# Design review: a nanobody against the Arp2/3 complex 34 kDa subunit

The feature that sets this site apart is a tryptophan on a β-strand, with a tyrosine on a strand nearby and a glutamine at the start of a helix. The target is the 34 kDa subunit of the Arp2/3 complex, from *Eutreptiella gymnastica*; the complex starts new actin branches on existing filaments. The binder is a nanobody. Both structures and rankings here come from computation, and nobody has yet tested binding in the laboratory.

Target: MAVPENLIVNLTFNPPELSILGSIKQGTLDKLMEKLQAHLPQATSSSPGQKSVLEFTYSDSPPHWYAKLPSAYCNEELGQSQFMLIIIDALEHGSEVGGSDWKLKASDAHNHDDSKVTYKFFFVQKV

Starting nanobody: DVQLVESGGGVVQPGGSLRLSCVASGYHFSIFDYGWYRQAPGKEREKVAHIGDDGKTDYADSAKGRFTISRDESKNTVYLQMNSLRPEDTAAYYCRASLRRAKLDYWGQGTLVTVSS

Here is the predicted structure of the unmutated complex.
């Protein structure tokens, strides 16, 4: 019997930062990046002359993917919500690109001292 | 970091078979692509077989029909089953793990395969 895995997404505004802890497959990550990158012109404002490029880097203490958009700001609630919907949709439909489907189980939010808010999304692997 | 340890190399007669193993340790085995490469004396390293994190396989023309790459998630191990071996298959065989998005590549130290005629 396969044991479902867990996956956590941390999404911070602003500037937007994203971390993913869990066994996300590369095809799912690629789809997520593609859709988020396409959304940036509509959802964010950037410094003049700056091109916002979303790139994930990988680290192993702890194992996670990380992306930051230091020259972009997502100030509108609808734009932030669309960020969240893109993340949820990509993870819930990972099987379309050879990965797992992840089911959103819970969410939480944490306010930081510097006016940043981190949203946590807790997913469970559909087996 | 990912570490890769190959095994299963040795001396075999033409027409024989060998199974190479590559045991991966470190971060989640399941998120990496894996490949087997080989380098014969005086030649450049060449791809033999590749298996993605989605399970899709790809083979060099010289390996098609004779070699099978597979991955076992429960043992964090990648295999290369080599059948109908020929003297020209003699080489050092290397396991490669990659995360293409991060441009990360990890290589094993290699295992020697000798097909003696």
């Amino acid at each position: 019997m396969a044991v479902p895995e867990n996956l956590i997404v941390n999404l911070t505004f602003n500037p937007p930062e994203l971390s993913i802890l869990g066994s996300i497959k590369q095809g799912t990550l690629d789809k997520l990046m593609e859709k988020l990158q396409a959304h940036l012109p509509q959802a964010t404002s950037s410094s003049p002359g700056q091109k916002s490029v979303l790139e994930f880097t990988y680290s192993d203490s702890p194992p996670h993917w990380y992306a930051k958009l230091p020259s972009a700001y997502c100030n509108e609630e609808l734009g932030q919500s669309q960020f969240m919907l893109i993340i949820i949709d990509a993870l819930e439909h990972g099987s379309e690109v050879g990965g797992s489907d992840w089911k959103l189980k819970a969410s939480d939010a944490h306010n930081h001292d510097d006016s940043k808010v981190t949203y946590k999304f807790f997913f469970v692997q559909k087996v | 970091d990912v570490q890769l340890v190959e095994s299963g190399g040795g001396v075999v007669q033409p027409g024989g078979s060998l199974r190479l193993s590559c045991v991966a340790s470190g971060y989640h085995f399941s998120i990496f692509d894996y490949g087997w490469y080989r380098q014969a004396p005086g030649k450049e390293r060449e791809k033999v077989a590749h298996i993605g994190d989605d399970g899709k396989t790809d083979y060099a023309d010289s390996a098609k029909g004779r070699f099978t790459i597979s991955r076992d998630e429960s043992k964090n191990t990648v295999y290369l089953q080599m059948n109908s071996l020929r003297p020209e298959d003699t080489a050092a065989y290397y396991c490669r793990a990659s995360l293409r998005r991060a441009k990360l590549d990890y290589w094993g130290q290699g295992t020697l395969v000798t097909v003696s005629s």

Residues are numbered sequentially along each chain, not by an antibody scheme. On the target, the tryptophan is W65, the tyrosine Y58 and the glutamine Q26. Around them lie the acidic D30, the hydrophobic M33, and a loop edge of G22, S23 and P63. In the starting model, the nanobody's CDR3 covers Q26, D30 and W65, its CDR1 reaches S23 and Y58, and D53 in CDR2 meets K25 and Q26.

Each mutant was compared with the parent sequence, meaning the best-ranked design so far. A swap that ranked better joined the parent sequence; any other was dropped.

## 1. H28Y

This swap in CDR1 put tyrosine in place of histidine, and the mutant ranked better than the starting design. H28 had made one hydrogen bond, to target S23. Y28 instead bonded to the backbone of G22 and packed against G22, S23 and P63. A larger aromatic ring probably suits this edge because it can cover the proline and the small residues beside it. Y28 joined the parent sequence.

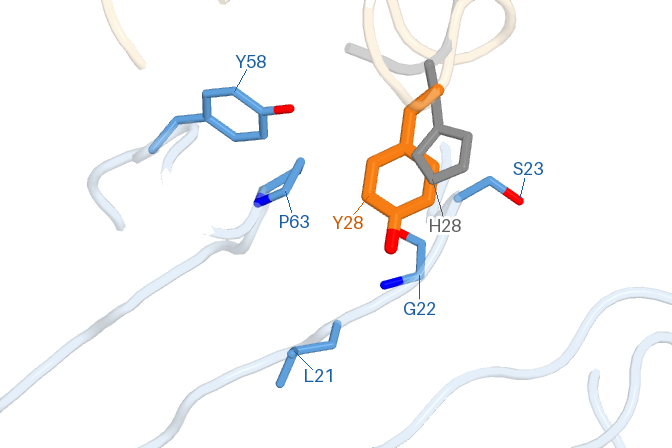
Close-up of H28Y, with the old side chain in gray, the new one in orange and target residues L21, G22, S23, Y58 and P63 in blue. These views use one predicted model apiece and draw its polar contacts as dashes; the text goes by what most predictions agree on, which may be fewer bonds.

## 2. L99T

Here a CDR3 leucine became threonine, and the mutant ranked worse than the parent sequence. L99 packed on target Q26, Y58 and W65. T99 kept Q26 and W65 but lost Y58, and the neighboring binder residue R100 lost a side-chain hydrogen bond to Q26. Threonine is smaller and more polar, so it was likely a poorer partner for the two aromatic rings. L99 stayed.

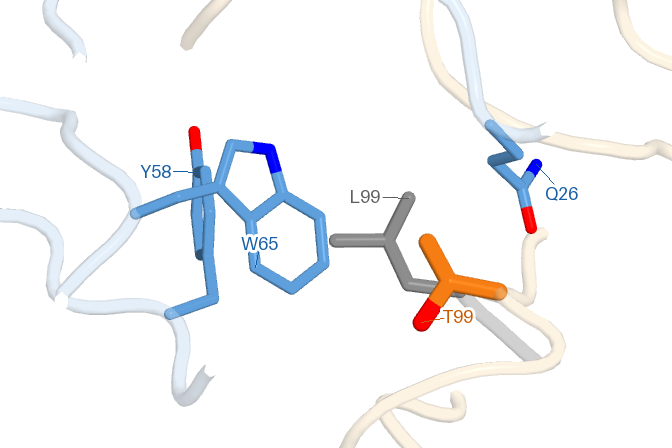
Close-up of L99T beside target residues Q26, Y58 and W65.

## 3. Y27Q

The next swap replaced a CDR1 tyrosine with glutamine, and this mutant ranked better. The listed contacts do not say why: Y27 packed on target P63, and so did Q27. What can be said is that an aromatic ring was not needed at this position, even with the proline next to it. Q27 was carried forward alongside Y28.

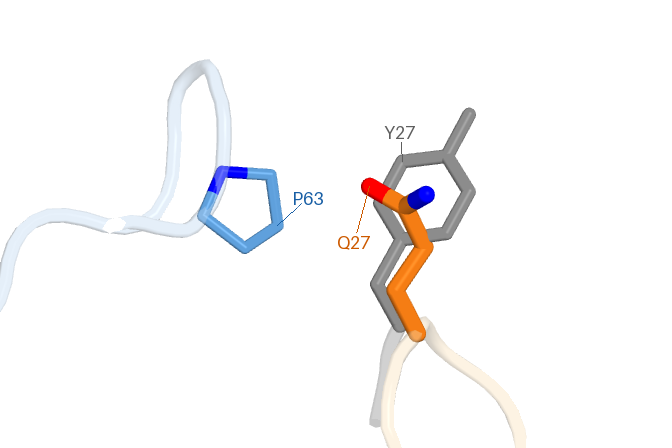
Close-up of Y27Q beside target residue P63.

## 4. Y28S

Position 28 was revisited with serine, and the mutant ranked worse than the parent sequence. Y28's hydrogen bond to the G22 backbone and its packing on G22, S23 and P63 all disappeared. S28 made a single hydrogen bond to S23, much as the original histidine had. Q27 also lost its contact with P63. Serine is probably too small to cover this edge, and Y28 was kept.

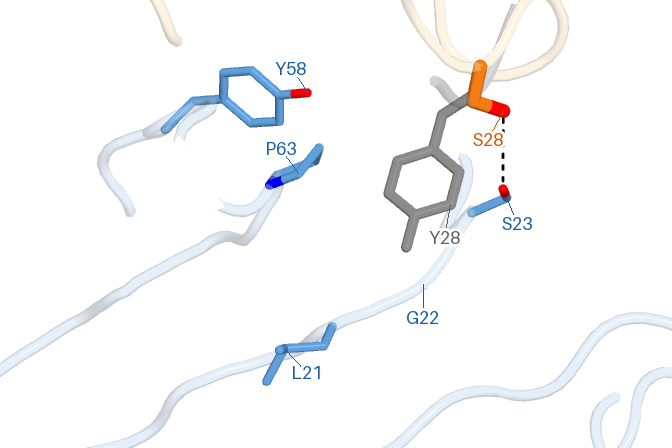
Close-up of Y28S beside target residues L21, G22, S23, Y58 and P63.

## 5. R100Y

This CDR3 swap traded arginine for tyrosine, and the mutant ranked level with the parent sequence. R100 formed a salt bridge with target D30, and bonded to Q26 through both its backbone and its side chain. Y100 kept the backbone bond, packed on Q26 and D30, and replaced the salt bridge with a hydrogen bond to D30. Nearby, D53 and R101 each gained a hydrogen bond to Q26, while D53 lost its packing there. Tyrosine's polar hydroxyl may have partly made up for the lost charge pair. With no gain in rank, R100 remained.

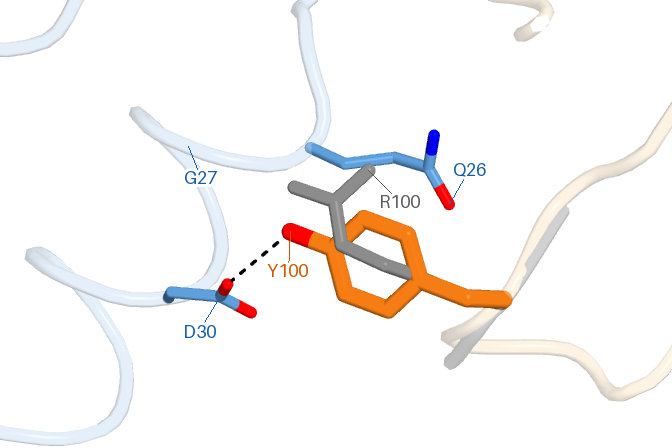
Close-up of R100Y beside target residues Q26, G27 and D30.

## 6. I31Y

An isoleucine in CDR1 became tyrosine, and the mutant ranked worse. I31 packed on target S23 and Y58, with a backbone hydrogen bond to Q26. Y31 packed on G22, S23, Y58 and P63 and bonded to the G22 backbone, but the Q26 bond was gone. Y28 also lost its G22 bond and its packing on G22 and S23. The larger ring seems to have taken over ground that Y28 already covered, so the new contacts were largely substitutes. I31 was retained.

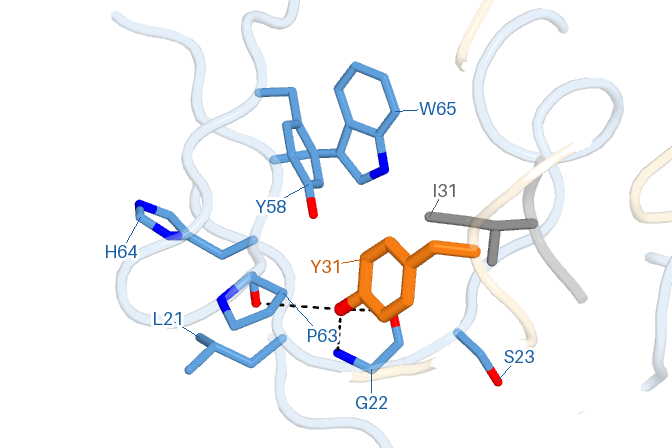
Close-up of I31Y beside target residues L21, G22, S23, Y58, P63, H64 and W65.

## 7. A102L

In this mutant a small CDR3 alanine gave way to leucine, and it ranked worse than the parent sequence. A102 packed on target W65 alone. L102 touched T57, Y58 and W65, yet binder L104 lost its packing on Y58. The added bulk may have displaced a neighbor; the longer contact list, at any rate, did not bring a better rank. A102 stayed in place.

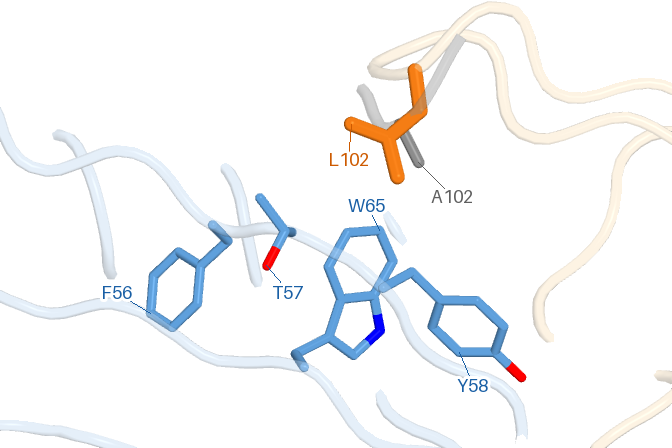
Close-up of A102L beside target residues F56, T57, Y58 and W65.

## 8. F32L

The swap of CDR1 phenylalanine for leucine ranked far worse. F32 made only slight contact with target Q26 and Y58, and L32 grazed Q26 alone. I31 lost its packing on Y58, while D54 in CDR2 gained a contact with G98. These changes look too small to account for so large a drop. The aromatic ring may matter more for supporting the loop than for touching the target, though the contacts cannot confirm that. F32 was kept.

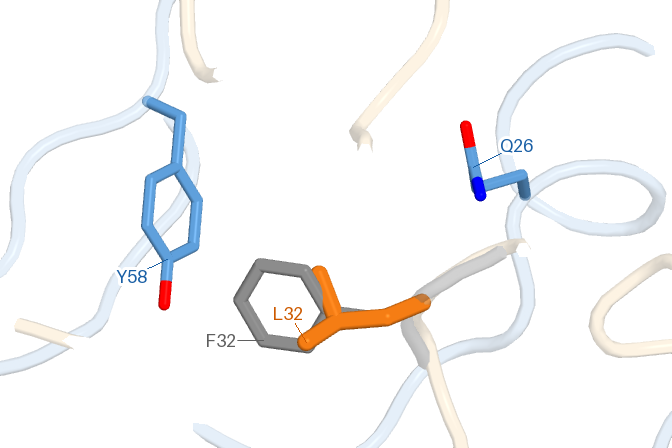
Close-up of F32L beside target residues Q26 and Y58.

## 9. Y28E

Glutamate was then placed at position 28, and this mutant ranked worse than the parent sequence. Like serine, E28 formed a hydrogen bond to target S23 but lost the bond to the G22 backbone and the packing on G22, S23 and P63. D54 gained a contact with G98, which did not rescue the rank. A charged side chain without a ring is likely a poor cover for a proline. Y28 held its place.

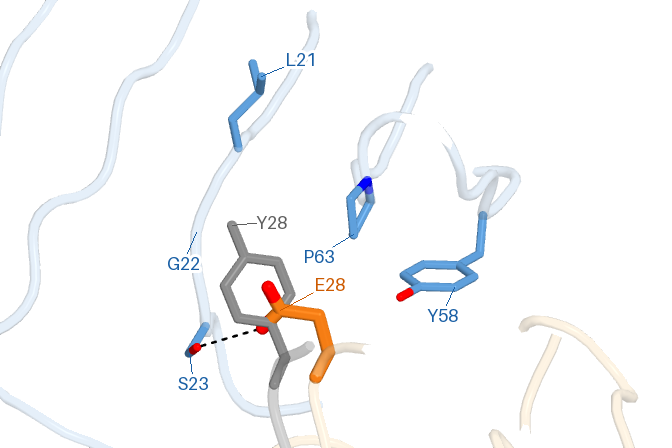
Close-up of Y28E beside target residues L21, G22, S23, Y58 and P63.

## 10. R101V

A CDR3 arginine became valine, and the mutant ranked better. R101 had a salt bridge with target D30 and packed on M33 and W65. V101 gave up the salt bridge, kept both packing contacts, and added packing on Q26 and a backbone hydrogen bond to it. I31 also came to pack on W65. A nonpolar side chain probably fits better between methionine and tryptophan, and R100 still paired with D30. V101 entered the parent sequence.

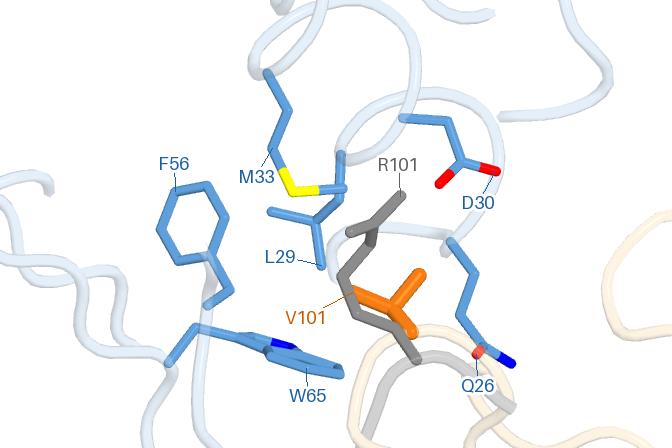
Close-up of R101V beside target residues Q26, L29, D30, M33, F56 and W65.

## 11. D53G

Removing the side chain of this CDR2 aspartate, by a swap to glycine, gave a mutant that ranked far worse. D53 had bonded through its backbone to target K25, and through its side chain to the backbone of Q26, while packing on both. G53 kept only the K25 backbone bond. S98 gained a backbone bond to Q26, and I31 lost its packing on W65. The retained bond was evidently not enough, which suggests that the acidic side chain carries much of this position's value. D53 was restored.

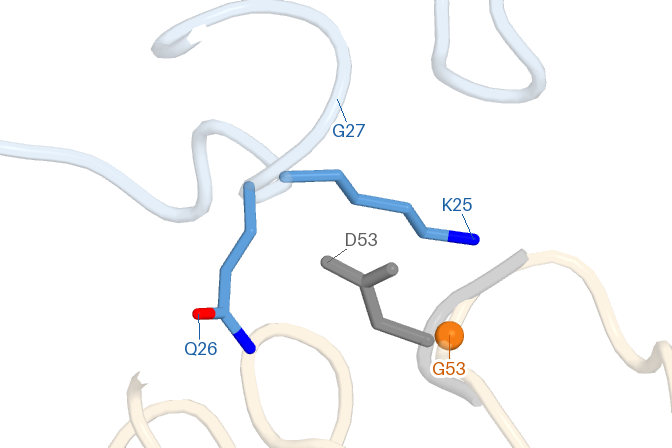
Close-up of D53G beside target residues K25, Q26 and G27.

## 12. Y34T

This swap put threonine in place of a CDR1 tyrosine, and the mutant ranked about the same as the parent sequence. Neither side chain had a steady contact with the target. Y28 lost its hydrogen bond to the G22 backbone, yet the rank did not move, so that bond may count for less than the packing around it. Y34 was left as it was.

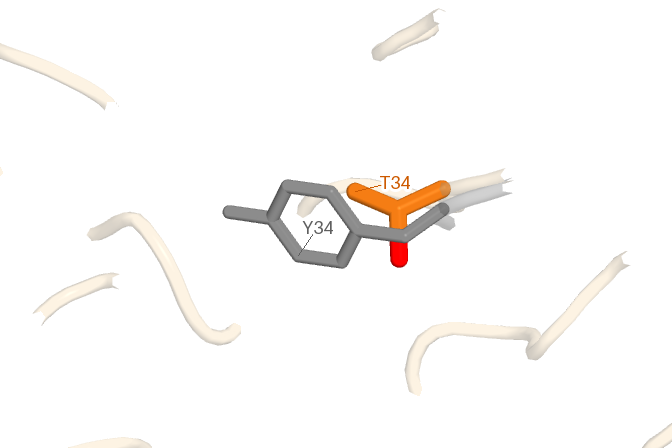
Close-up of Y34T, where no target residue is close enough to be drawn.

## 13. S98Y

A serine at the start of the CDR3 contact region became tyrosine, with no real change in rank. Both S98 and Y98 only brushed target Q26, and L99 lost its packing on that residue. The larger aromatic side chain found no new partner, which fits the flat result. S98 was kept.

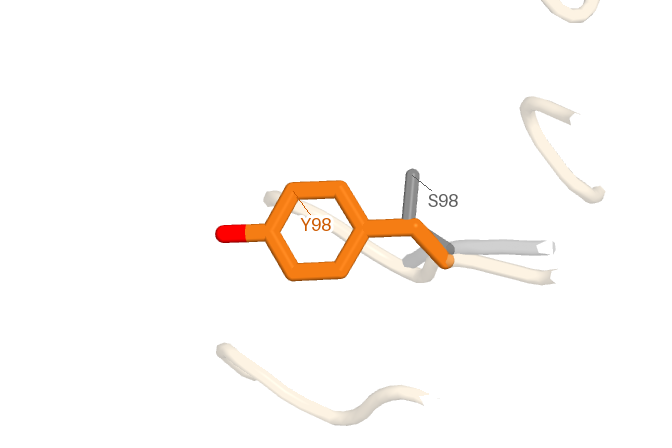
Close-up of S98Y, where no target residue is close enough to be drawn.

## 14. R100T

Position 100 was tested again, now with V101 beside it, and the threonine mutant ranked worse. R100 contributed a salt bridge with target D30, packing on Q26 and a backbone bond to Q26. T100 preserved only the backbone bond, and I31 lost its packing on W65. Threonine is short and uncharged, so it probably cannot replace arginine's pairing with the acidic D30. R100 remained.

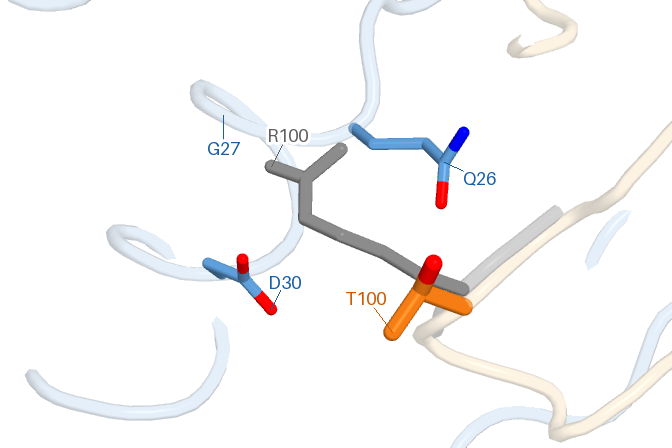
Close-up of R100T beside target residues Q26, G27 and D30.

## 15. D53T

Threonine at position 53 ranked far worse than the parent sequence. The model did not settle on a trustworthy placement for this mutant, so its contacts cannot be compared with those D53 makes to K25 and Q26. Threonine is polar but lacks aspartate's negative charge, which may be part of the problem beside a lysine. D53 stayed.

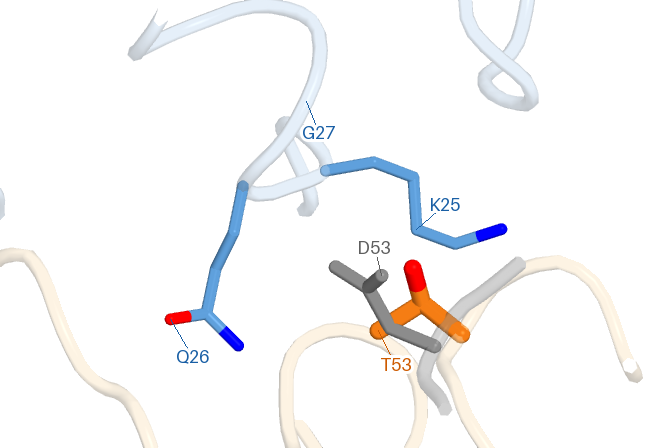
Close-up of D53T, with the mutant laid onto the earlier design's pose, beside target residues K25, Q26 and G27.

## The resulting design

The best-ranked sequence carries three swaps, Y27Q, H28Y and R101V, and ranked far better than the starting design. Its modeled interface is held with moderate confidence.

Final nanobody: DVQLVESGGGVVQPGGSLRLSCVASGQYFSIFDYGWYRQAPGKEREKVAHIGDDGKTDYADSAKGRFTISRDESKNTVYLQMNSLRPEDTAAYYCRASLRVAKLDYWGQGTLVTVSS

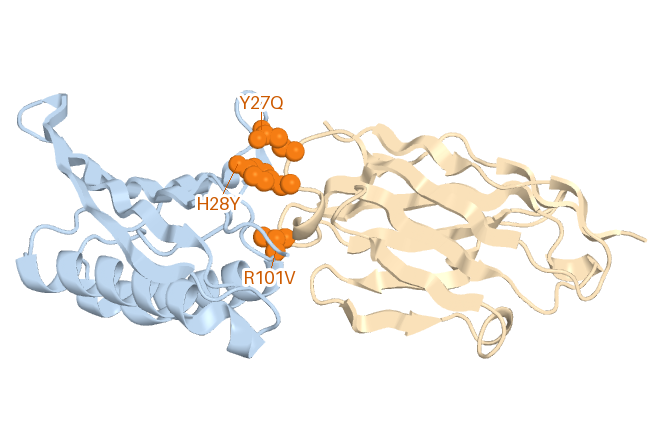
The whole final complex, with the target in pale blue, the nanobody in pale orange and the side chains that differ from the start as orange spheres.

## What this target wants from a binder

The predictions favor a nonpolar CDR3 surface against W65, Y58 and M33. Leucine at 99 did better than threonine, valine at 101 better than arginine, and alanine at 102 better than leucine, so size matters as well as polarity.

Beside that surface, D30 calls for a partner at position 100. Arginine served well and tyrosine matched it in an earlier parent sequence, while threonine, which lost D30, ranked worse. One such partner appears to be enough, since R101 could be given up.

At position 53, keep the aspartate: both replacements ranked far worse, and its side chain reaches the Q26 backbone next to K25. At position 28, tyrosine outranked histidine, serine and glutamate, which points to an aromatic cover for G22, S23 and P63. That does not extend to every neighbor, since glutamine was preferred at 27 and isoleucine at 31.

Keep F32 too, although its direct contacts do not explain its importance. Positions 34 and 98 look tolerant, each on the evidence of a single swap. Above all, avoid judging a swap by how many contacts it adds: I31Y and A102L both reached more target residues, disturbed their neighbors, and ranked worse.